Researcher: The target is the bacterial small ribosomal subunit protein uS5: MARPRGQRSNNRERDRPDFDQKVLDIRRTARVVKGGRRFTFRASVVIGNRSGRVGFGMGKGADVSSAIEKAVNQAKKHMCDIPLTKHKSIPHEVYAKTGAARVVLKPAREGRGMMAGGPVRVVADLAGIKNLTGKILSRTPNKLNNARAVIDALRMLKSNV

The starting design is a 63-residue minibinder: DPDDDALAEFDDELAEIAITFMNEGNFRRAERDLRRLLRKFGGGSPEMRRHARRTLEFFRRLQ

Backbone model:
């Protein structure tokens, strides 16, 4: 089970990694059903161990908690392993397109920091990337697709290229 | 539709509390914010209270 960002509240001995998480979005969605409108919540989350493992997931539920739990569970099933460089960057430039979202990620030297914002920064931070240049090339404001595109780009990374 | 509007407003604020808790990890703040939200809505409708209770229980499991 993933923990809230920034704090461990208990001391557990587990045989699985602890993940930090950041919720990207929670929103109500409406469906037309028999008898009117029905509302559900959709949550999208990024989880990561800040040491090269990161995942994205989404979930829907009748309340906020179930939506978040489902999103976290989905993210855990599709974790990405990132070949971090010695200086906590990525080994080479990558580009990905997911739906209308297009993203480019480029290595950065030690000390350059995170030259990226929004979904790129969130995903990279949880992945443990400290030095990166990243940009959303598309105009879509869709945080889900933008985060998926970042994950897809990270999946393309190859060690020692 | 005033009842739907009230619940929608409540749930939007509840979602913001949840995002803040999940991103900052401060349970005491989240609990206080939840109680304040319920007071803002006169103690909340049964559905509002159910959403708040489930959310608070979720936060406790993450501590």
């Amino acid at each position: 089970m993933a923990r809230p960002r920034g704090q461990r509240s208990n001391n557990r001995e587990r045989d699985r990694p602890d993940f930090d998480q950041k919720v990207l979005d929670i929103r109500r969605t409406a469906r037309v059903v028999k008898g009117g409108r029905r509302f559900t919540f959709r949550a999208s989350v990024v989880i990561g161990n800040r040491s090269g493992r990161v995942g994205f997931g989404m979930g829907k539920g009748a309340d906020v908690s179930s939506a978040i739990e489902k999103a976290v569970n989905q993210a855990k099933k599709h974790m990405c392993d990132i070949p971090l460089t010695k200086h906590k960057s990525i080994p080479h430039e990558v580009y990905a397109k997911t739906g209308a979202a297009r993203v480019v990620l480029k290595p950065a030297r030690e000390g350059r920091g995170m030259m990226a914002g929004g979904p790129v920064r969130v995903v990279a931070d949880l992945a443990g990337i400290k030095n990166l240049t990243g940009k959303i090339l598309s105009r879509t404001p869709n945080k889900l697709n933008n985060a998926r595109a970042v994950i897809d780009a990270l999946r393309m990374l190859k060690s020692n290229v | 539709d005033p009842d739907d509007d009230a619940l929608a407003e409540f749930d939007d604020e509840l979602a913001e509390i949840a995002i803040t808790f999940m991103n900052e990890g401060n349970f005491r703040r989240a609990e206080r914010d939840l109680r304040r939200l319920l007071r803002k809505f006169g103690g909340g409708s049964p559905e509002m209270r159910r959403h708040a209770r489930r959310t608070l229980e979720f936060f406790r499991r993450l501590q």

How does it sit?

Modeller: Every structure and binding effect here is computed, not measured. In binder helix 1, Asp11 rests on target Phe41, Ala15 and Ile19 on target Ile26, and Met22 on target Gln21, Val23 and Ile68. Binder Asn23 hydrogen-bonds to a target strand. In binder helix 3, Phe58 lies against a target helix, while Arg54 and Arg61 form salt bridges with target Asp63 and Glu69.

Researcher: Call the best design so far the baseline. How does Ile19Ser+Gly25Tyr compare?

Modeller: It is predicted to bind worse. Serine probably gives up Ile19's hydrophobic contact with target Ile26, while Gly25, in a binder loop, has no steady contact to lose. The new pose is uncertain, and neither mutation can be blamed alone.

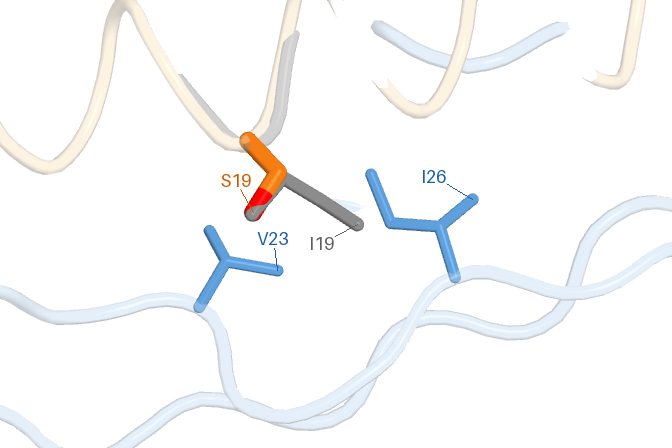
Ile19Ser is overlaid on the baseline pose, with the old side chain gray, the new one orange, and target Val23 and Ile26 blue. These views use one predicted model apiece and draw its polar contacts as dashes; some don't hold up in repeat predictions, and the text doesn't count them.

Researcher: Does Leu7Tyr+Asn23Lys raise, lower or preserve binding?

Modeller: It lowers predicted binding. Binder Leu7 has no regular partner, but Asn23 meets target Lys22 and the backbone of target Val23. Lysine beside lysine may be repulsive, though there is no reliable pose to confirm that.

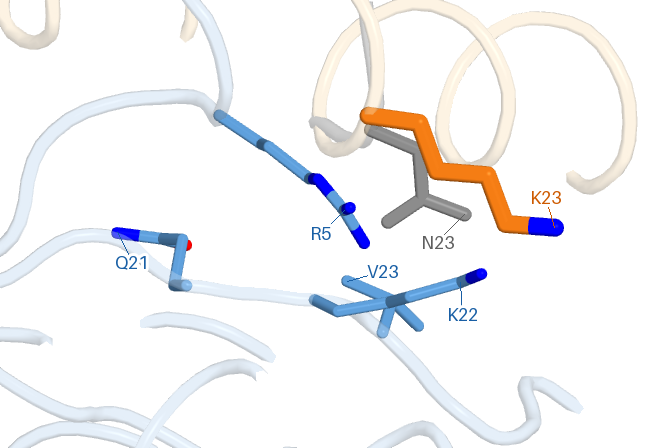
Asn23Lys is overlaid on the baseline pose beside target Lys22 and Val23.

Researcher: Would Leu62Val strengthen the grip?

Modeller: No, modelled binding stays roughly where it is. Near the end of helix 3, valine reaches target Pro4 where leucine has no lasting contact, apparently too little to matter.

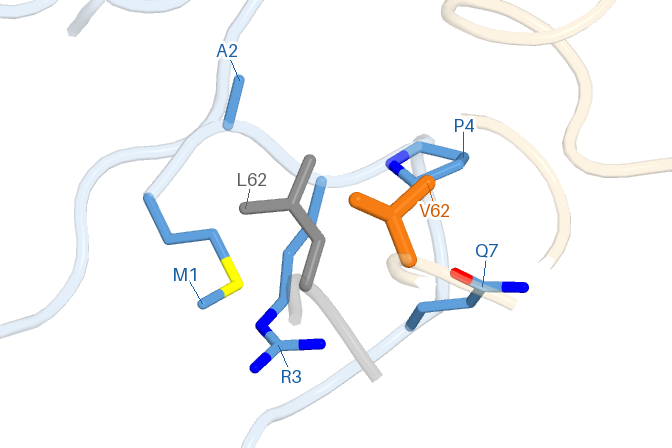
Leu62Val appears with target Ala2, Arg3 and Pro4.

Researcher: Would Phe58Val make the binder better?

Modeller: Probably not; the prediction is worse. The ring spans target Ser65, Ile68 and Glu69. Valine is presumably too short to cover that helix surface, although its placement is unresolved.

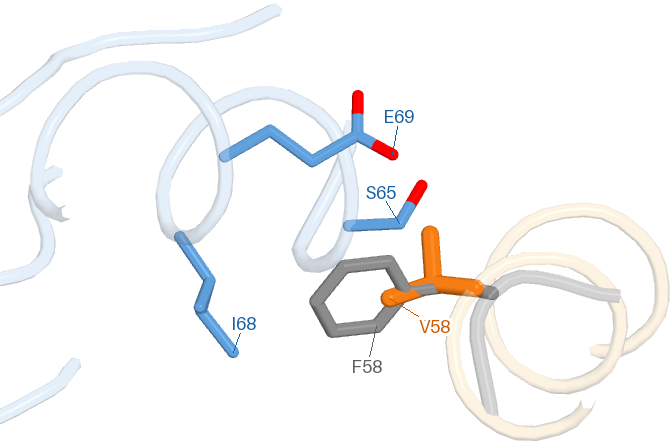
Phe58Val is overlaid on the baseline pose against target Ser65, Ile68 and Glu69.

Researcher: How does His51Tyr compare with the baseline?

Modeller: It is expected to bind worse. In helix 3, histidine only grazes target Phe41 and Asp63. The larger tyrosine might crowd them, but the design has no dependable pose to check.

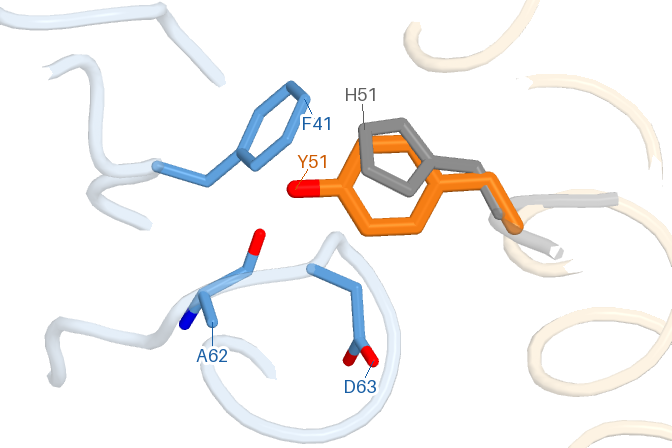
His51Tyr is overlaid on the baseline pose near target Phe41, Ala62 and Asp63.

Researcher: What does Arg54Tyr+Leu62Met do to binding?

Modeller: It lowers it, by prediction. Tyrosine cannot reproduce Arg54's salt bridge with target Asp63, whereas binder Leu62 has no stable partner. Losing the charge is a plausible cause, but the mutations come together and the new contacts are unclear.

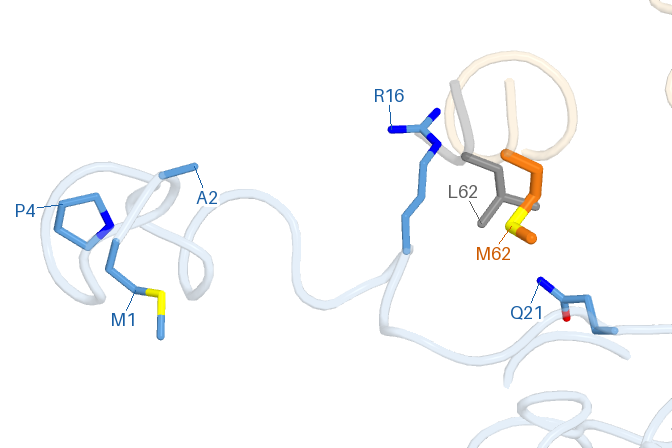
Leu62Met appears with target Pro4, Arg16 and Gln21.

Researcher: Would Ala15Arg tighten the hold?

Modeller: No, it weakens the predicted hold. Alanine sits directly against target Ile26, and the mutant finds no convincing placement. A long, charged side chain probably fits poorly against that nonpolar surface.

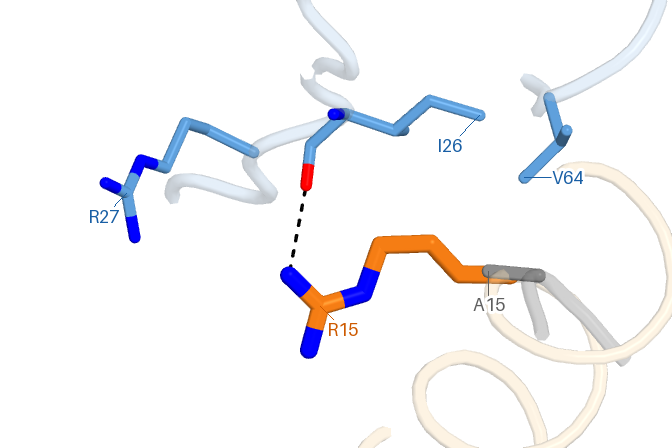
Ala15Arg appears with target Ile26, Arg27 and Val64.

Researcher: Is Asn23Gly+Glu24Met an improvement?

Modeller: Probably not; it looks worse in the model. Glycine removes the side chain that bonds to target Val23's backbone and may loosen the end of helix 1. Binder Glu24 has no consistent contact, and the uncertain pose leaves methionine's role open.

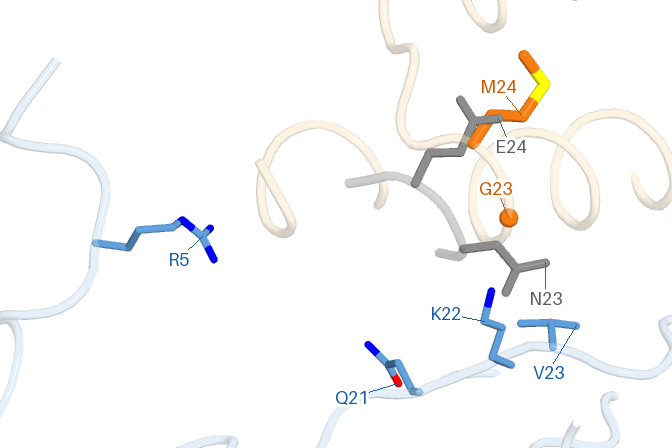
Asn23Gly+Glu24Met appears with target Gln21, Lys22 and Val23.

Researcher: Following Ile19Leu, how does the binder compare?

Modeller: It is predicted to bind far better and becomes the baseline. Isoleucine meets only target Ile26, while leucine lies across target Val23, Asp25 and Ile26. Moving the branch point away from the backbone seems to suit this strand, and leucine generally favors helices.

The pose also shifts. Binder Asp5 gains a salt bridge with target Arg37, binder Leu7 meets target Phe39, and binder Ala8's backbone hydrogen-bonds to target Arg28. Binder Arg54 and Arg61 lose their salt bridges.

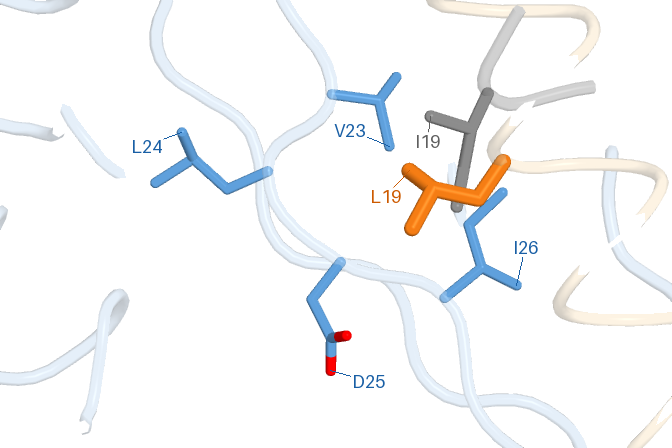
Ile19Leu appears with target Val23, Leu24, Asp25 and Ile26.

Researcher: On that baseline, does Leu7Pro+Arg61Phe raise, lower or preserve binding?

Modeller: It lowers computed binding. Proline keeps little of leucine's contact with target Phe39, and phenylalanine loses arginine's faint touch on target Ser65. Binder His51 gains packing against target Phe41, but binder Asp5 loses its salt bridge and binder Phe58 leaves target Val64. Proline may distort helix 1, though its effect isn't isolated.

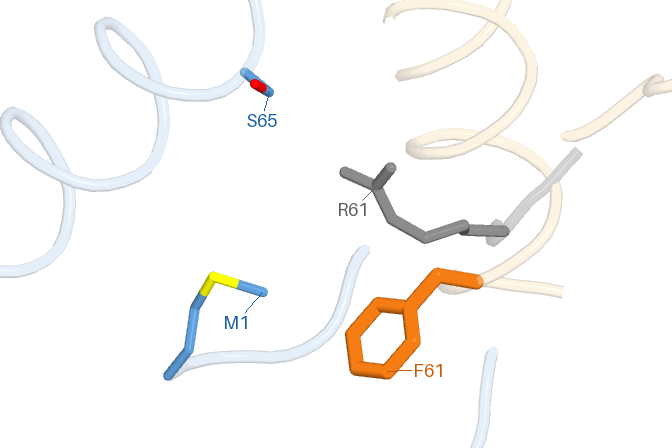
Arg61Phe appears with target Met1 and Ser65.

Researcher: Would Asp11Leu+Leu62Arg strengthen the grip?

Modeller: Yes, the predicted gain is large, and both mutations join the baseline. Leu11 keeps aspartate's contacts with target Arg28 and Phe41 and adds target Phe39. Arg62 merely brushes target Gln21. Binder Asp4 gains a hydrogen bond to target Arg37's backbone, while binder Ala8 lets go of target Arg28. Replacing a charge with a hydrophobic group beside aromatic rings is an attractive explanation, but the gain belongs to the pair.

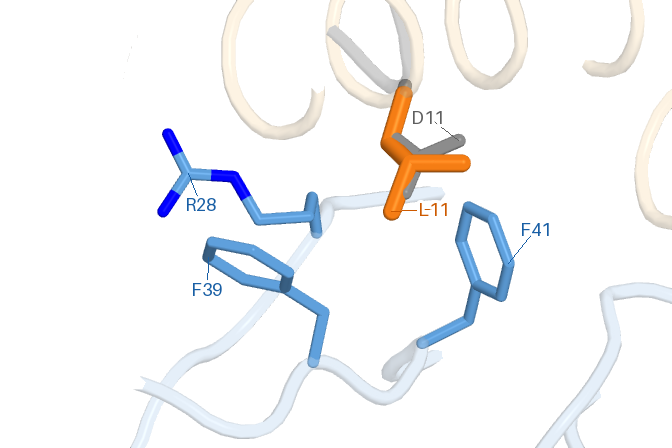
Asp11Leu appears with target Arg28, Phe39 and Phe41.

Researcher: Would Leu7Phe+Arg54Gln make it better?

Modeller: Probably not; the prediction looks unchanged. Phenylalanine rests on target Phe39 as leucine does, and glutamine, like arginine in this pose, only skims target Asp63. Binder Asp4 loses its packing against target Arg37 without evident cost.

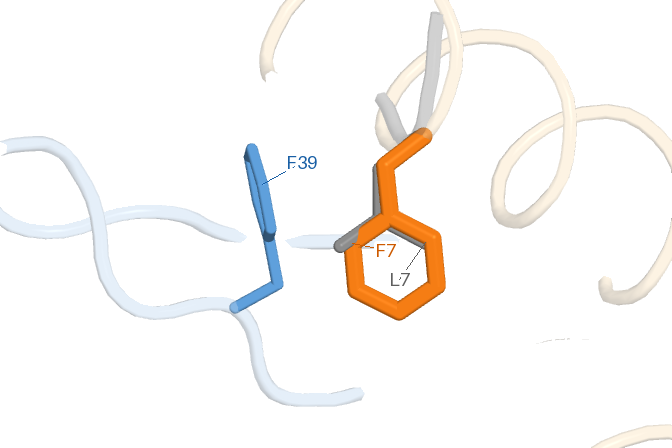
Leu7Phe appears with target Phe39.

Researcher: How does Asp4Ala+Arg62Glu compare?

Modeller: It is expected to bind comparably. Alanine gives up the salt bridge and hydrogen bond with target Arg37, and position 62 trades a glancing contact with target Gln21 for others near the target's N-terminus. The contacts don't explain why losing those bonds is tolerated.

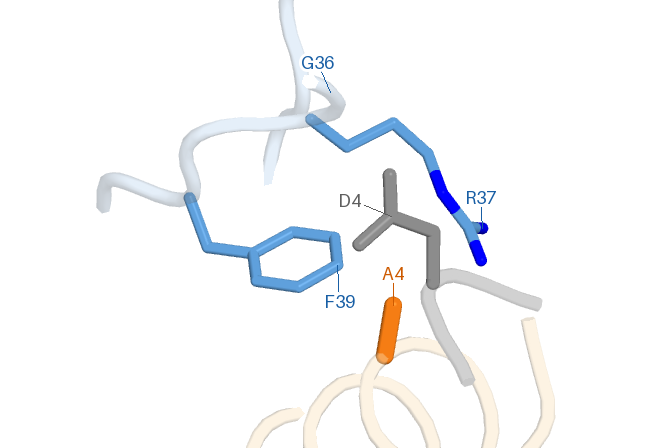
Asp4Ala appears with target Gly36, Arg37 and Phe39.

Researcher: Does Asp12Ala+Phe58Leu raise, lower or preserve binding?

Modeller: It preserves predicted binding. Alanine drops a salt bridge with target Arg28, and leucine keeps target Val64 and Ser65 but not Ile68. Binder Ala8 regains target Arg28 and binder Arg54 settles against target Asp63, which may compensate.

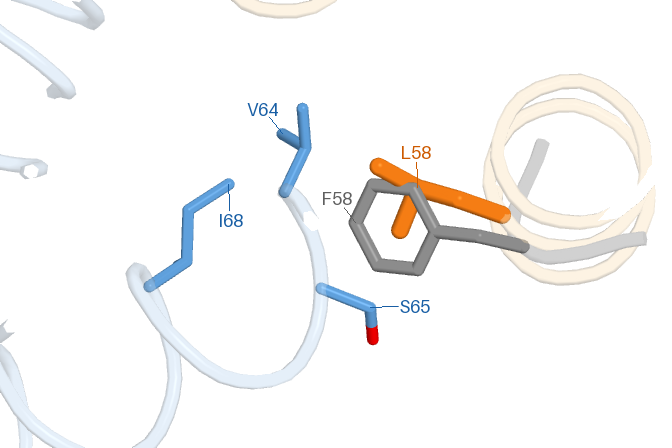
Phe58Leu appears with target Val64, Ser65 and Ile68.

Researcher: Would Asp1Glu firm up the hold?

Modeller: No, computed binding stays about level. At the binder's N-terminal tip, either acid only just reaches target Arg37, so the extra length seems immaterial.

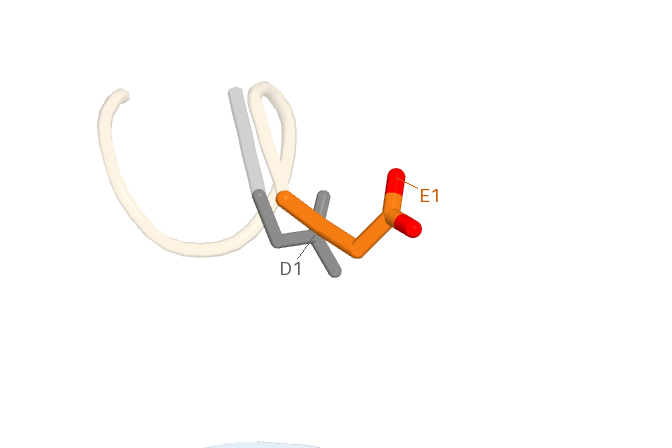
Asp1Glu appears with no target residue close enough to draw.

Researcher: Would His51Phe improve the design?

Modeller: Probably not; it looks much the same in the model. Histidine lightly touches target Phe41 and Ala62, while phenylalanine sits properly against target Phe41. A closer aromatic contact need not bring an overall gain.

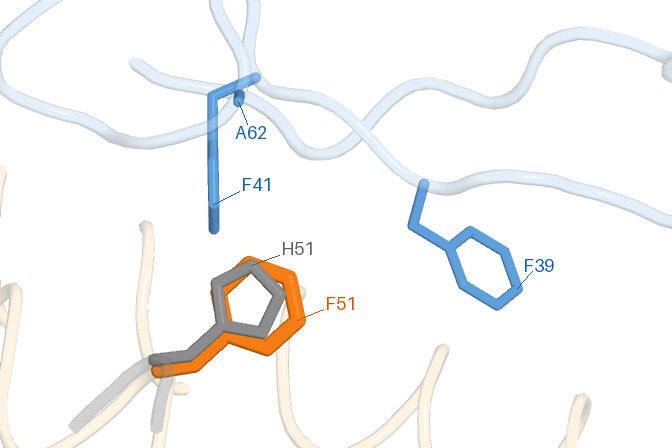
His51Phe appears with target Phe39, Phe41 and Ala62.

Researcher: After Arg61Glu, how does binding compare?

Modeller: It is predicted to be comparable. Arginine now only grazes target Ser65, and glutamate finds no steady partner. The charge reversal is probably tolerated because the starting salt bridge is already gone.

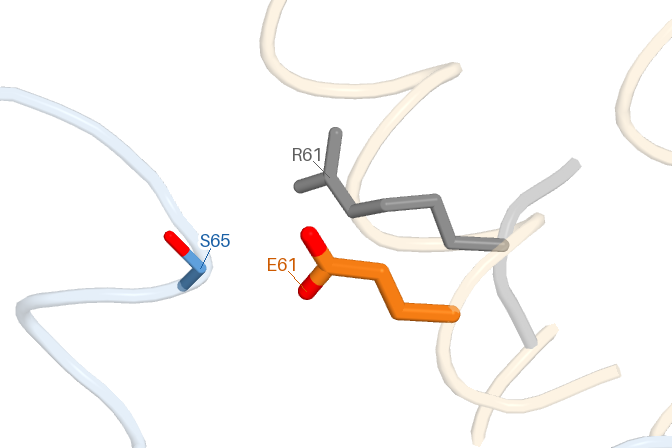
Arg61Glu appears with target Ser65.

Researcher: What does Ala18Lys+Leu19Val do to binding?

Modeller: It lowers predicted binding sharply. Binder Ala18 sits against target Val64 and binder Leu19 spans target Val23, Asp25 and Ile26, but the mutant cannot be placed reliably. Lysine may force bulk and charge into a nonpolar contact, while valine is shorter than leucine and branches near the backbone, like isoleucine. Either or both could be responsible.

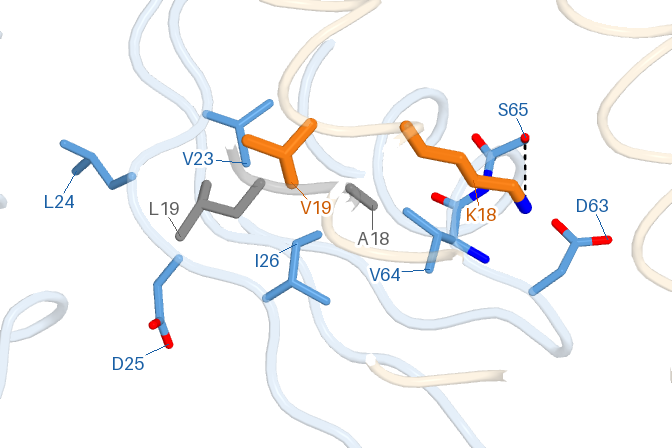
Ala18Lys+Leu19Val appears with target Val23, Asp25, Ile26 and Val64.

Researcher: Would Asp12Thr strengthen the grip?

Modeller: No, expected binding hardly moves. A hydrogen bond replaces the salt bridge with target Arg28, suggesting the charge is dispensable. Binder Ala8 and Arg62 gain hydrogen bonds to target Arg28 and Gln21 respectively, while binder Asp4 loses packing against target Arg37.

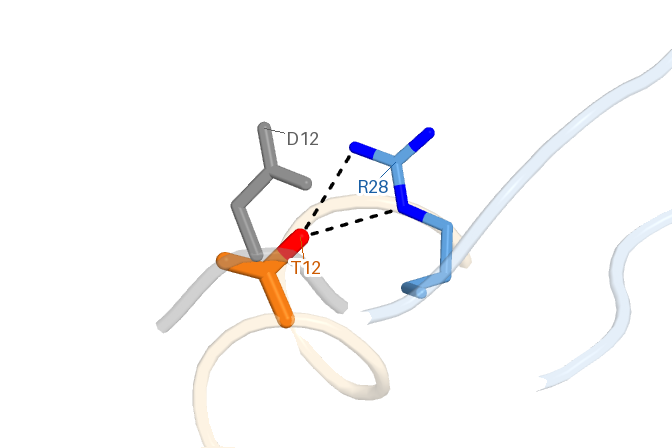
Asp12Thr appears with target Arg28.

Researcher: Which design is best overall?

Modeller: The one carrying Asp11Leu+Ile19Leu+Leu62Arg, which has a confidently modelled interface and is predicted to bind far better than the start: DPDDDALAEFLDELAEIALTFMNEGNFRRAERDLRRLLRKFGGGSPEMRRHARRTLEFFRRRQ

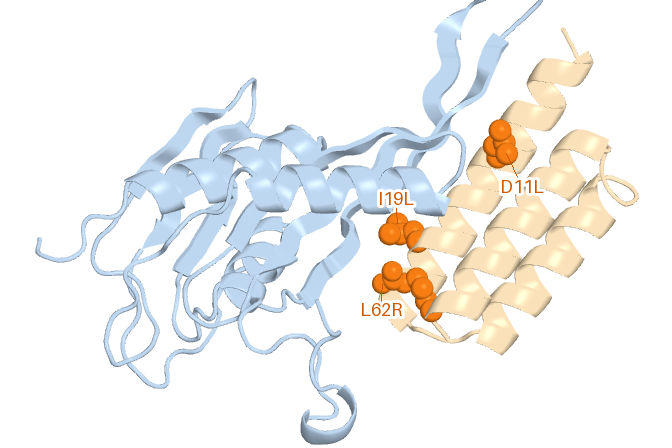
The final complex has the target pale blue and the binder pale orange, with binder Leu11, Leu19 and Arg62 as orange spheres.

Researcher: So what does this target want from a binder?

Modeller: The predictions favor a hydrophobic helix face laid along its strands. Binder Leu19, across target Val23, Asp25 and Ile26, has the clearest support. Binder Leu11 appears to suit target Phe39 and Phe41, though it is never tested alone, and binder position 7 accepts leucine or phenylalanine. Binder Ala15 and Ala18 seem best kept small. Binder Met22 and a sizeable hydrophobic residue at 58 cover the target helix around Val64 and Ile68.

Binder Asp4, Asp5 and Asp12 complement target Arg37 and Arg28, although the acids at 4 and 12 look replaceable. Binder Asn23, hydrogen-bonded to target Lys22, seems worth keeping, with the caveat that its replacements come paired with other mutations.

The predictions argue against arginine at binder position 15, tyrosine at 51 and valine at 58, at least in the starting design. Paired mutations also cast doubt on proline at 7, lysine at 18, and serine or valine at 19.